The target was a bacterial stress responsive alpha-beta barrel domain protein.

Target sequence: MFVHTVFFWLKHPENQADRDALRAGLESLKGINDITTAYIGVPADTRRPVIDHSYDFSLTFVFGDKDAHDRYQIHPVHLEFVSECSHLWERVQVYDAVS

Starting minibinder: SLSRKEKDRLEQQIETLAPMFMDFNEKANELKEKIEKAKKNAKSDEDKKEIKKMEKVLKKLKKVIKMLLQMISAKMNRLQ

Predicted starting complex, target first:
Amino acid sequence: MFVHTVFFWLKHPENQADRDALRAGLESLKGINDITTAYIGVPADTRRPVIDHSYDFSLTFVFGDKDAHDRYQIHPVHLEFVSECSHLWERVQVYDAVS
Amino acid sequence: SLSRKEKDRLEQQIETLAPMFMDFNEKANELKEKIEKAKKNAKSDEDKKEIKKMEKVLKKLKKVIKMLLQMISAKMNRLQ
């Protein structure tokens, strides 16, 4: 399996309209067929020194293999999401893992 | 009912177009931020004229981005 995990930091994290727009954009990605498992989240209410809770949204998408992930990256729905939403965040961090 | 050669051609075209889309999108976001900062600081007619020039460029960038997305979408639909 290929596990694609992304964390987003908003430019204006207190702006509710921006939060709503990014969440709606992230949820729209769930319709892409190559995604076998999808989670969109916010930081949990956990606090330990090793926990980074500084992000605003998390995305975890599971794919059958790297080829499915690569098709997702160029899928028109994903490209439209980037076009409409990328102005909302100041930082993204990606972690890609295989099992 | 596309041939393997036609499918390969469409896939290569998408792989060429997708990075172009991403690059233009990044440039449009940078220009939008520059325009927003300029609007907050605008004091003179020269400042306002420069903002209008930047807005015209942004409109052209958005048109190119939309065209690229339409091209990629059409090619992806043919592969299905």

All structures and binding effects described here came from computation, not measurement.

Consider first the binder swaps Ser73Lys and Lys75Ile, which together left predicted binding about the same. On the binder's second helix, Lys73 kept serine's contact with target Pro76 and added a salt bridge to target Glu80, while position 75 had no lasting contact in either form. The new charge pair brought no evident gain, and the starting design remained the reference, the best design so far.

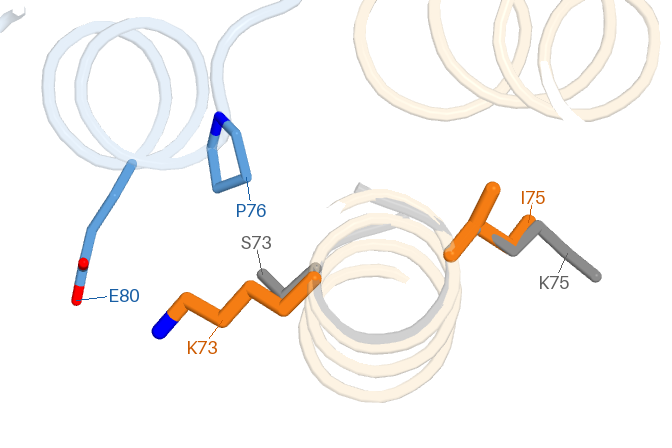
Ser73Lys and Lys75Ile with target Pro76 and Glu80, showing old side chains in gray, new ones in orange and target residues in blue. Only one of the repeated predictions is pictured each time, with dashes for its possible hydrogen bonds; the text counts only contacts that most of the models share.

When the binder acquired Asn29Gln, the complex was predicted to be about as stable as before. The longer amide, on the first helix, traded a hydrogen bond to target Ser86 for packing against target His87, and binder Asn25 also lost its bond to Ser86. The gain may have offset the losses, and the swap was not kept.

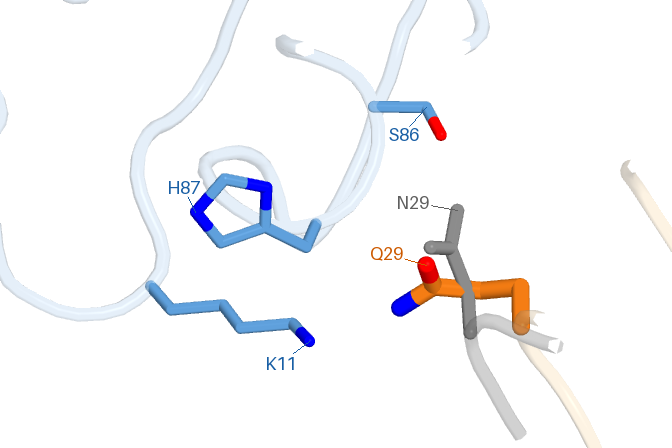
Asn29Gln with target Lys11, Ser86 and His87.

Mutant Glu33Gln was predicted to roughly preserve affinity. Removing the charge from this first-helix residue ended its salt bridge with Lys11, on a target loop, which suggested that the pair contributed little. The reference stood.

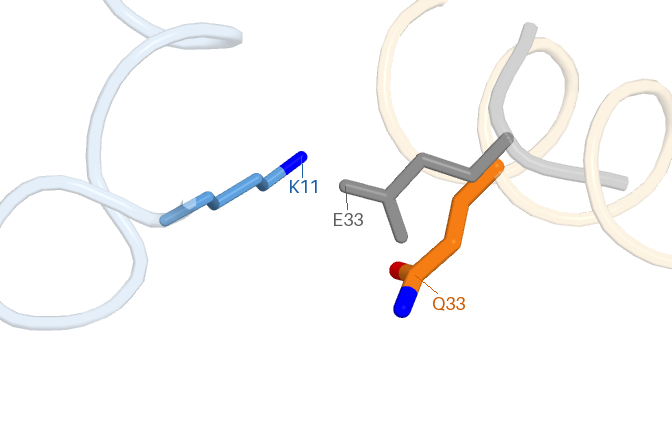
Glu33Gln with target Lys11.

Lys32Leu was, relative to the reference, expected to benefit binding. Lysine had only grazed target His87 from the first helix, whereas leucine packed against it, probably because a compact nonpolar side chain suited the ring better than a flexible, charged one. This mutant became the reference.

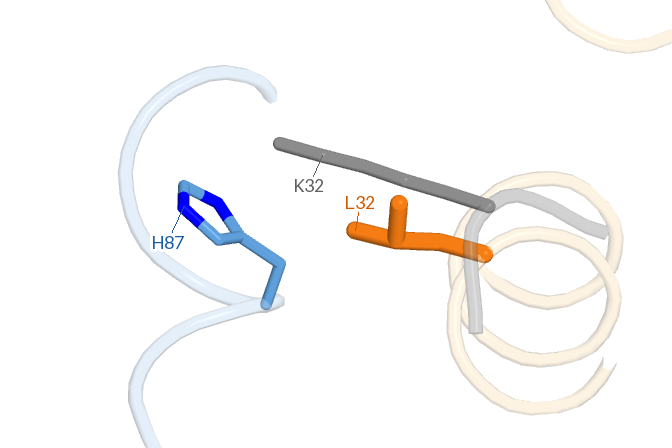
Lys32Leu with target His87.

Met76Tyr was examined next, and it greatly enhanced predicted binding. On the second helix, methionine had lain against target Ile74 and Pro76; tyrosine lay against target His75 and Pro76. Aromatic rings pack well on both proline and histidine, which may explain the gain. The swap joined Leu32 in the reference.

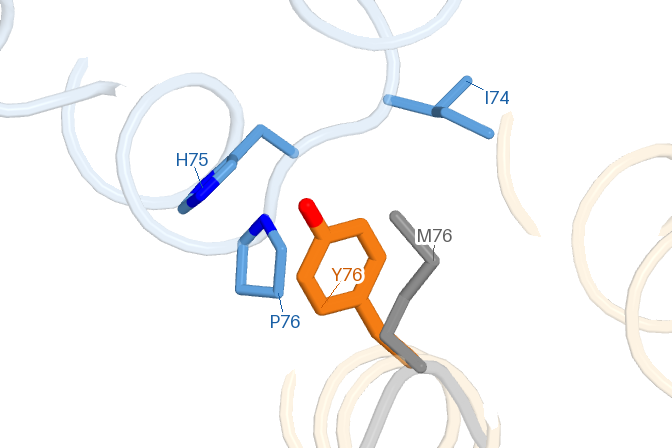
Met76Tyr with target Ile74, His75 and Pro76.

In the mutant with Ile14Glu and Ala18Thr, modelled binding was far weaker than in the reference. On the first helix, Ile14 had packed against target Ile74, which glutamate hardly reached. Position 18 went from brushing that isoleucine to resting on target Leu79. Replacing a hydrophobic contact with a charge was a plausible cause, although the swaps were not tested apart. Both were dropped.

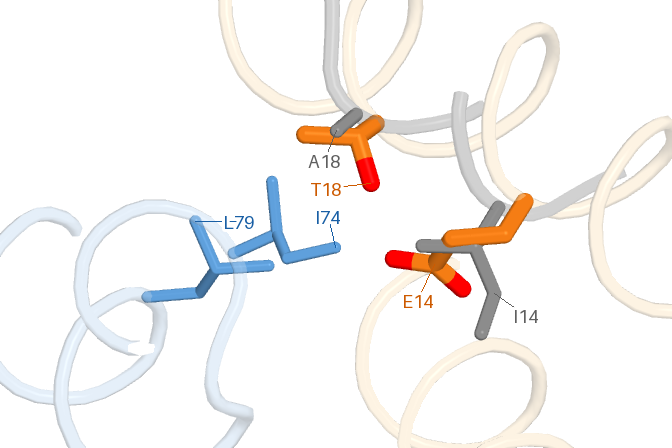
Ile14Glu and Ala18Thr with target Ile74 and Leu79.

Take next Leu69Met, which sharply worsened predicted binding and was discarded. Methionine retained this second-helix position's contacts with target Leu79 and Glu80 and also reached target Pro76. Binder Asn25 lost its hydrogen bond to target Ser86, but the Asn29Gln mutant had tolerated that loss, so the contacts did not readily explain the result.

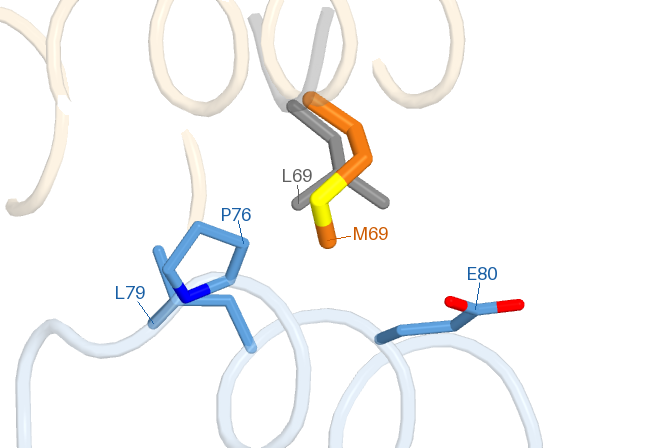
Leu69Met with target Pro76, Leu79 and Glu80.

With Phe21Tyr and Glu33Lys in the binder, the complex was expected to be much less stable. Tyr21, on the first helix, kept the ring's packing against target Leu79 and Ser83 and added a hydrogen bond to the Leu79 backbone, while binder Asn25 switched from target Ser86 to Ser83. Lys33 replaced the salt bridge to target Lys11 with a close pair of positive charges. Repulsion, the added hydroxyl or both could have been responsible, and neither swap was kept.

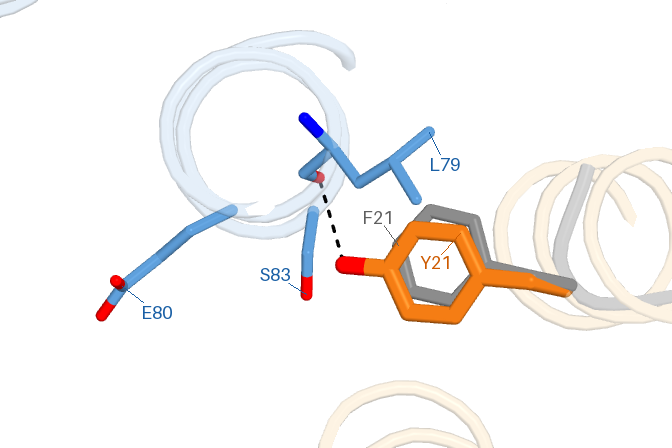
Phe21Tyr with target Leu79, Glu80 and Ser83.

The mutant combining Asn25Asp and Ile72Leu was predicted to lower affinity greatly and was set aside. Asn25 on the first helix had hydrogen-bonded to target Ser86, and Ile72 on the second had packed against target Leu79. The mutant could not be placed reliably on the target, leaving the effects of the new charge and the altered branching unresolved.

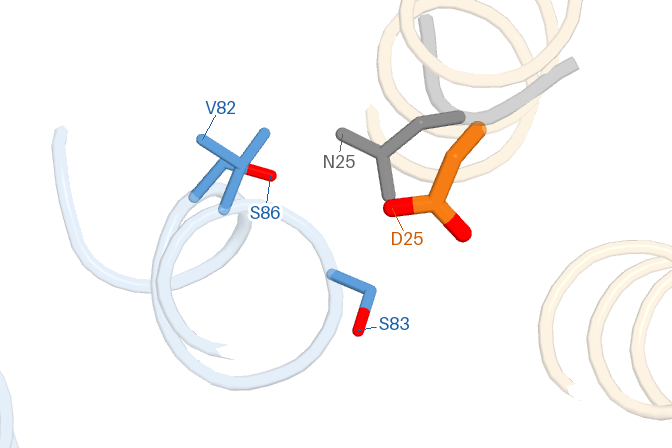
Asn25Asp laid onto the earlier design's pose, with target Val82, Ser83 and Ser86.

Glu46Gly and Ser73Arg together were, relative to the reference, predicted to benefit binding. Position 46 on the second helix made no persistent target contact before or after. Arg73 kept the packing against target Pro76 and formed a salt bridge with target Glu80, while binder Tyr76 gained a hydrogen bond to target His75. Lysine had made the same bridge without benefit in an earlier mutant, so arginine's shape, the presence of Tyr76 or the accompanying swaps may have mattered. Both Gly46 and Arg73 entered the reference.

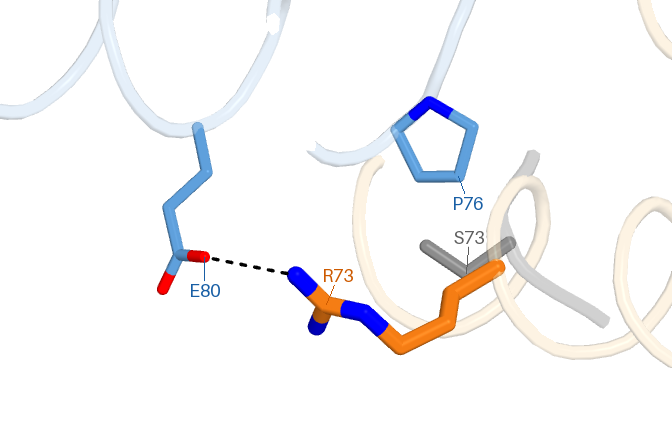
Ser73Arg with target Pro76 and Glu80.

Leu32Tyr was then examined, and it diminished computed binding. Tyrosine still packed against target His87, but binder Asn29 lost its own contact with that residue. The larger ring perhaps fitted less comfortably, and leucine stayed.

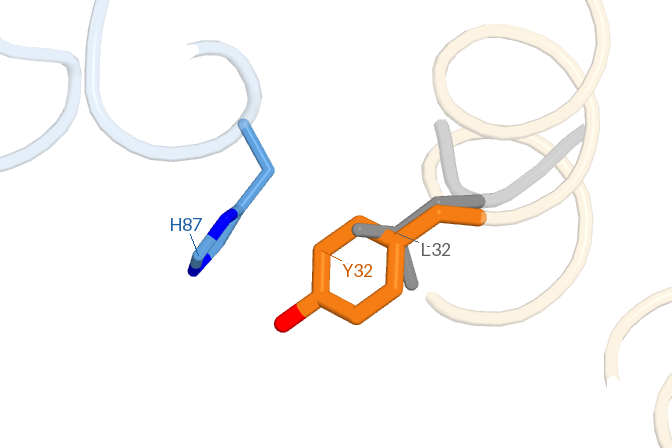
Leu32Tyr with target His87.

In the Ile14Leu mutant, the predicted hold on the target was far weaker than in the reference. Leucine kept the contact with target Ile74 and added target Pro76, but binder Tyr76 lost its hydrogen bond to target His75. Since the two side chains are similarly hydrophobic, shape seemed to matter here. Ile14 was retained.

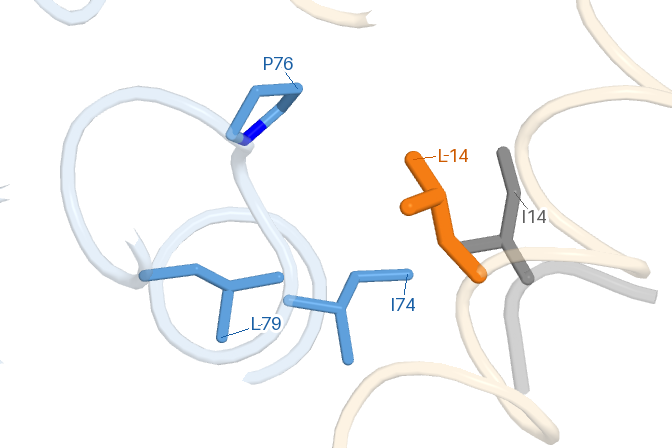
Ile14Leu with target Ile74, Pro76 and Leu79.

Consider Leu69Ala, which greatly worsened modelled binding. Leucine had rested against target Pro76 and Glu80, whereas alanine only brushed Glu80. With both a shorter and a more flexible side chain faring badly, the site appeared to need the size and shape of leucine, which stayed.

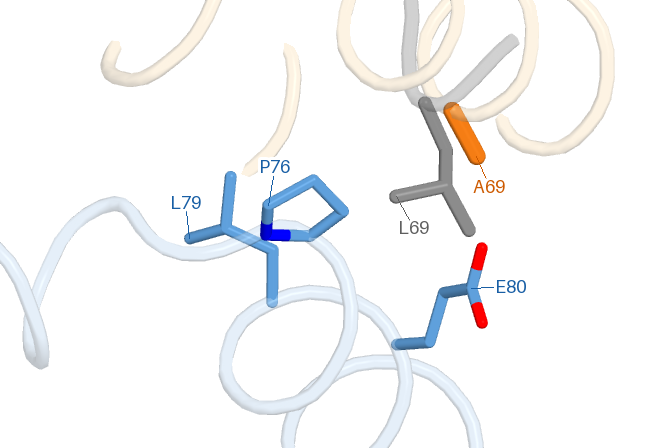
Leu69Ala with target Pro76, Leu79 and Glu80.

Once the binder acquired Glu15Ala and Leu32Tyr, the complex was predicted to be less stable. Position 15 on the first helix lost a glancing contact with target Ile74, Tyr32 remained against target His87, and binder Asn29 gained packing against target Ser86. Leu32Tyr alone had been similarly unfavorable and could account for the decline. The reference was unchanged.

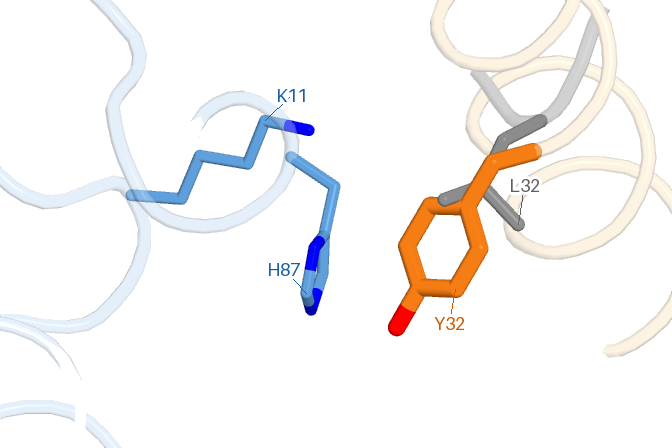
Leu32Tyr with target Lys11 and His87.

Mutant Tyr76Leu was computed to have much lower affinity and was rejected. Tyrosine had packed against target His75 and Pro76 and hydrogen-bonded to the histidine. Leucine offered neither ring nor hydroxyl, but with no dependable model of the complex, its contacts were unknown.

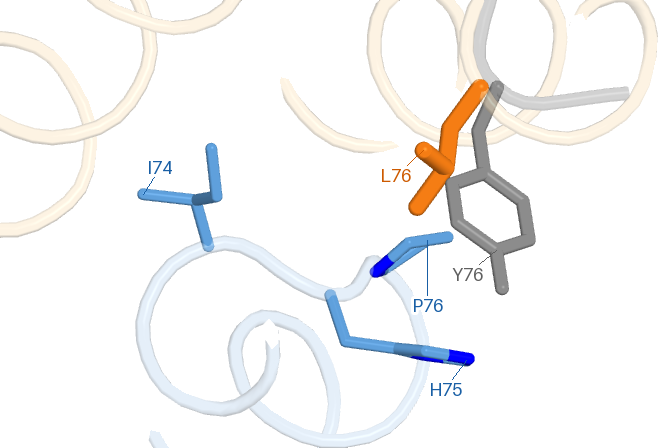
Tyr76Leu laid onto the earlier design's pose, with target Ile74, His75 and Pro76.

Arg73His was, compared with the reference, expected to be highly detrimental to binding. Arginine had touched target Pro76 and paired with target Glu80. Histidine, shorter and mostly uncharged, would probably struggle to do both, although this mutant's position on the target was uncertain. Arginine was kept.

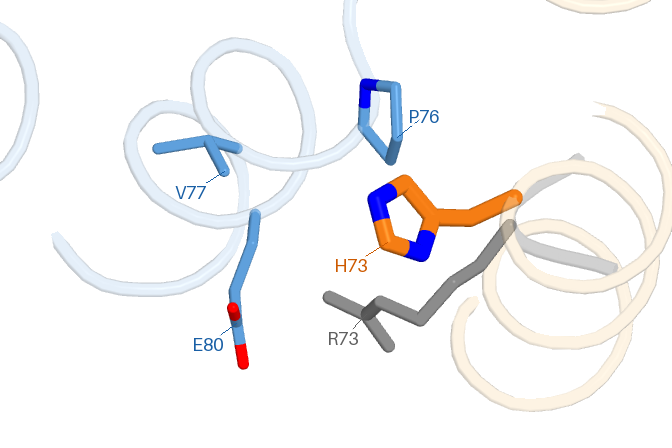
Arg73His laid onto the earlier design's pose, with target Pro76, Val77 and Glu80.

When Phe21Trp was examined, predicted binding fell steeply. Phenylalanine had sat against target Leu79 and Ser83, and no convincing bound arrangement emerged for tryptophan. The site may have had little room for anything larger, a reading also compatible with the earlier Tyr21 mutant. Phe21 remained.

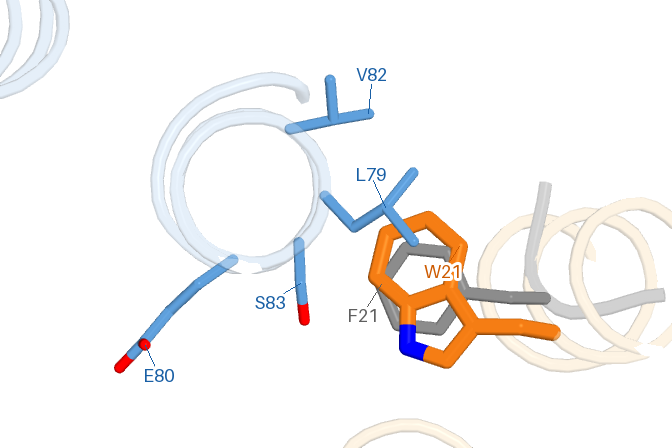
Phe21Trp with target Leu79, Glu80, Val82 and Ser83.

In the Asn29Ser mutant, computed binding was far weaker than in the reference. Asparagine had hydrogen-bonded to target Ser86 and packed against target His87, while serine held on to neither and was not adopted. Because the longer glutamine had been tolerated earlier, serine probably lacked the reach.

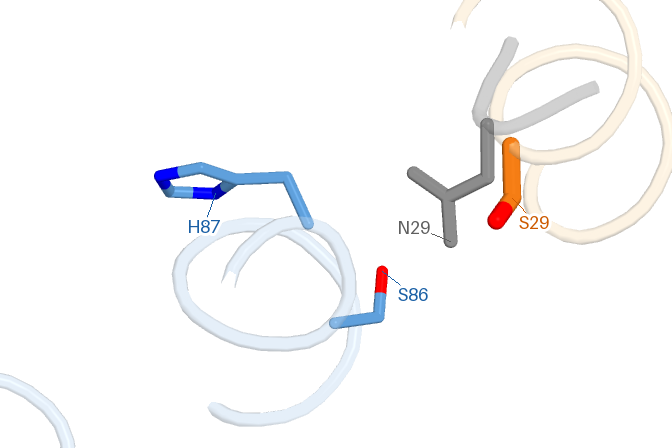
Asn29Ser with target Ser86 and His87.

Take Tyr76Asn, which worsened predicted binding and was not carried forward. Asparagine still met target Pro76 but lost both the packing and the hydrogen bond with target His75. Methionine, leucine and asparagine had all fared worse than tyrosine, pointing to the value of a ring able to engage both target residues.

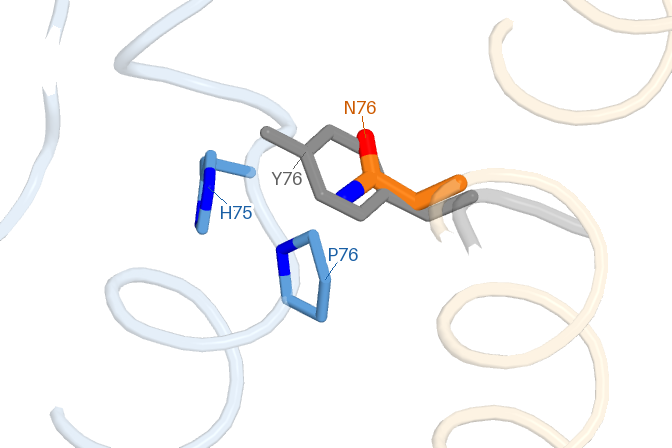
Tyr76Asn with target His75 and Pro76.

The best design overall carried Lys32Leu, Glu46Gly, Ser73Arg and Met76Tyr, and was predicted to bind far better than the start, with a confidently modelled interface.

Final sequence: SLSRKEKDRLEQQIETLAPMFMDFNEKANELLEKIEKAKKNAKSDGDKKEIKKMEKVLKKLKKVIKMLLQMIRAKYNRLQ

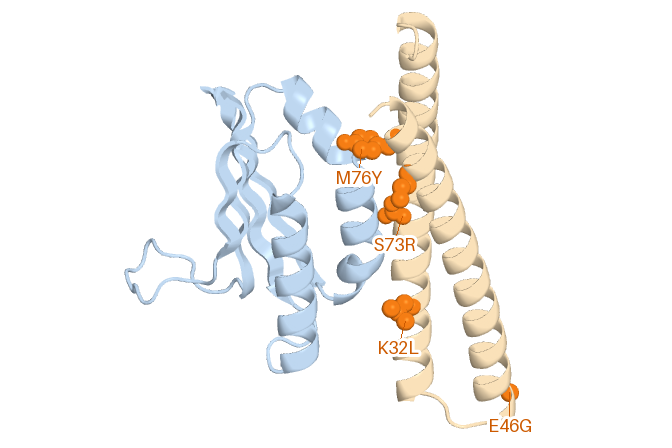
The whole final complex, with the target in pale blue, the binder in pale orange and side chains that differ from the start as orange spheres.

The predictions favored a binder whose two helices fitted closely along the target's mostly helical stretch from Ile74 to His87. On the first helix, that meant Ile14 against target Ile74, Phe21 against target Leu79 and Ser83, and a medium-sized nonpolar Leu32 against target His87. The neutral amides of binder Asn25 and Asn29 supplied hydrogen bonds to target Ser86, and binder Ala18 and Met22 added packing. On the second helix, the favored set was Leu69 against target Pro76 and Glu80, Ile72 against target Leu79, a long, positive Arg73 reaching target Glu80, and above all an aromatic Tyr76 spanning target His75 and Pro76.

The predictions argued against shortening binder residues 29, 69, 73 or 76, placing bulkier rings at 21 or 32, and even the conservative swaps Ile14Leu and Leu69Met. Negative charge at binder positions 14 or 25 and positive charge at 33 also looked unfavorable, though each was tested only alongside another swap. The salt bridge to target Lys11 appeared dispensable, whereas the shape of the packing side chains left little room for change.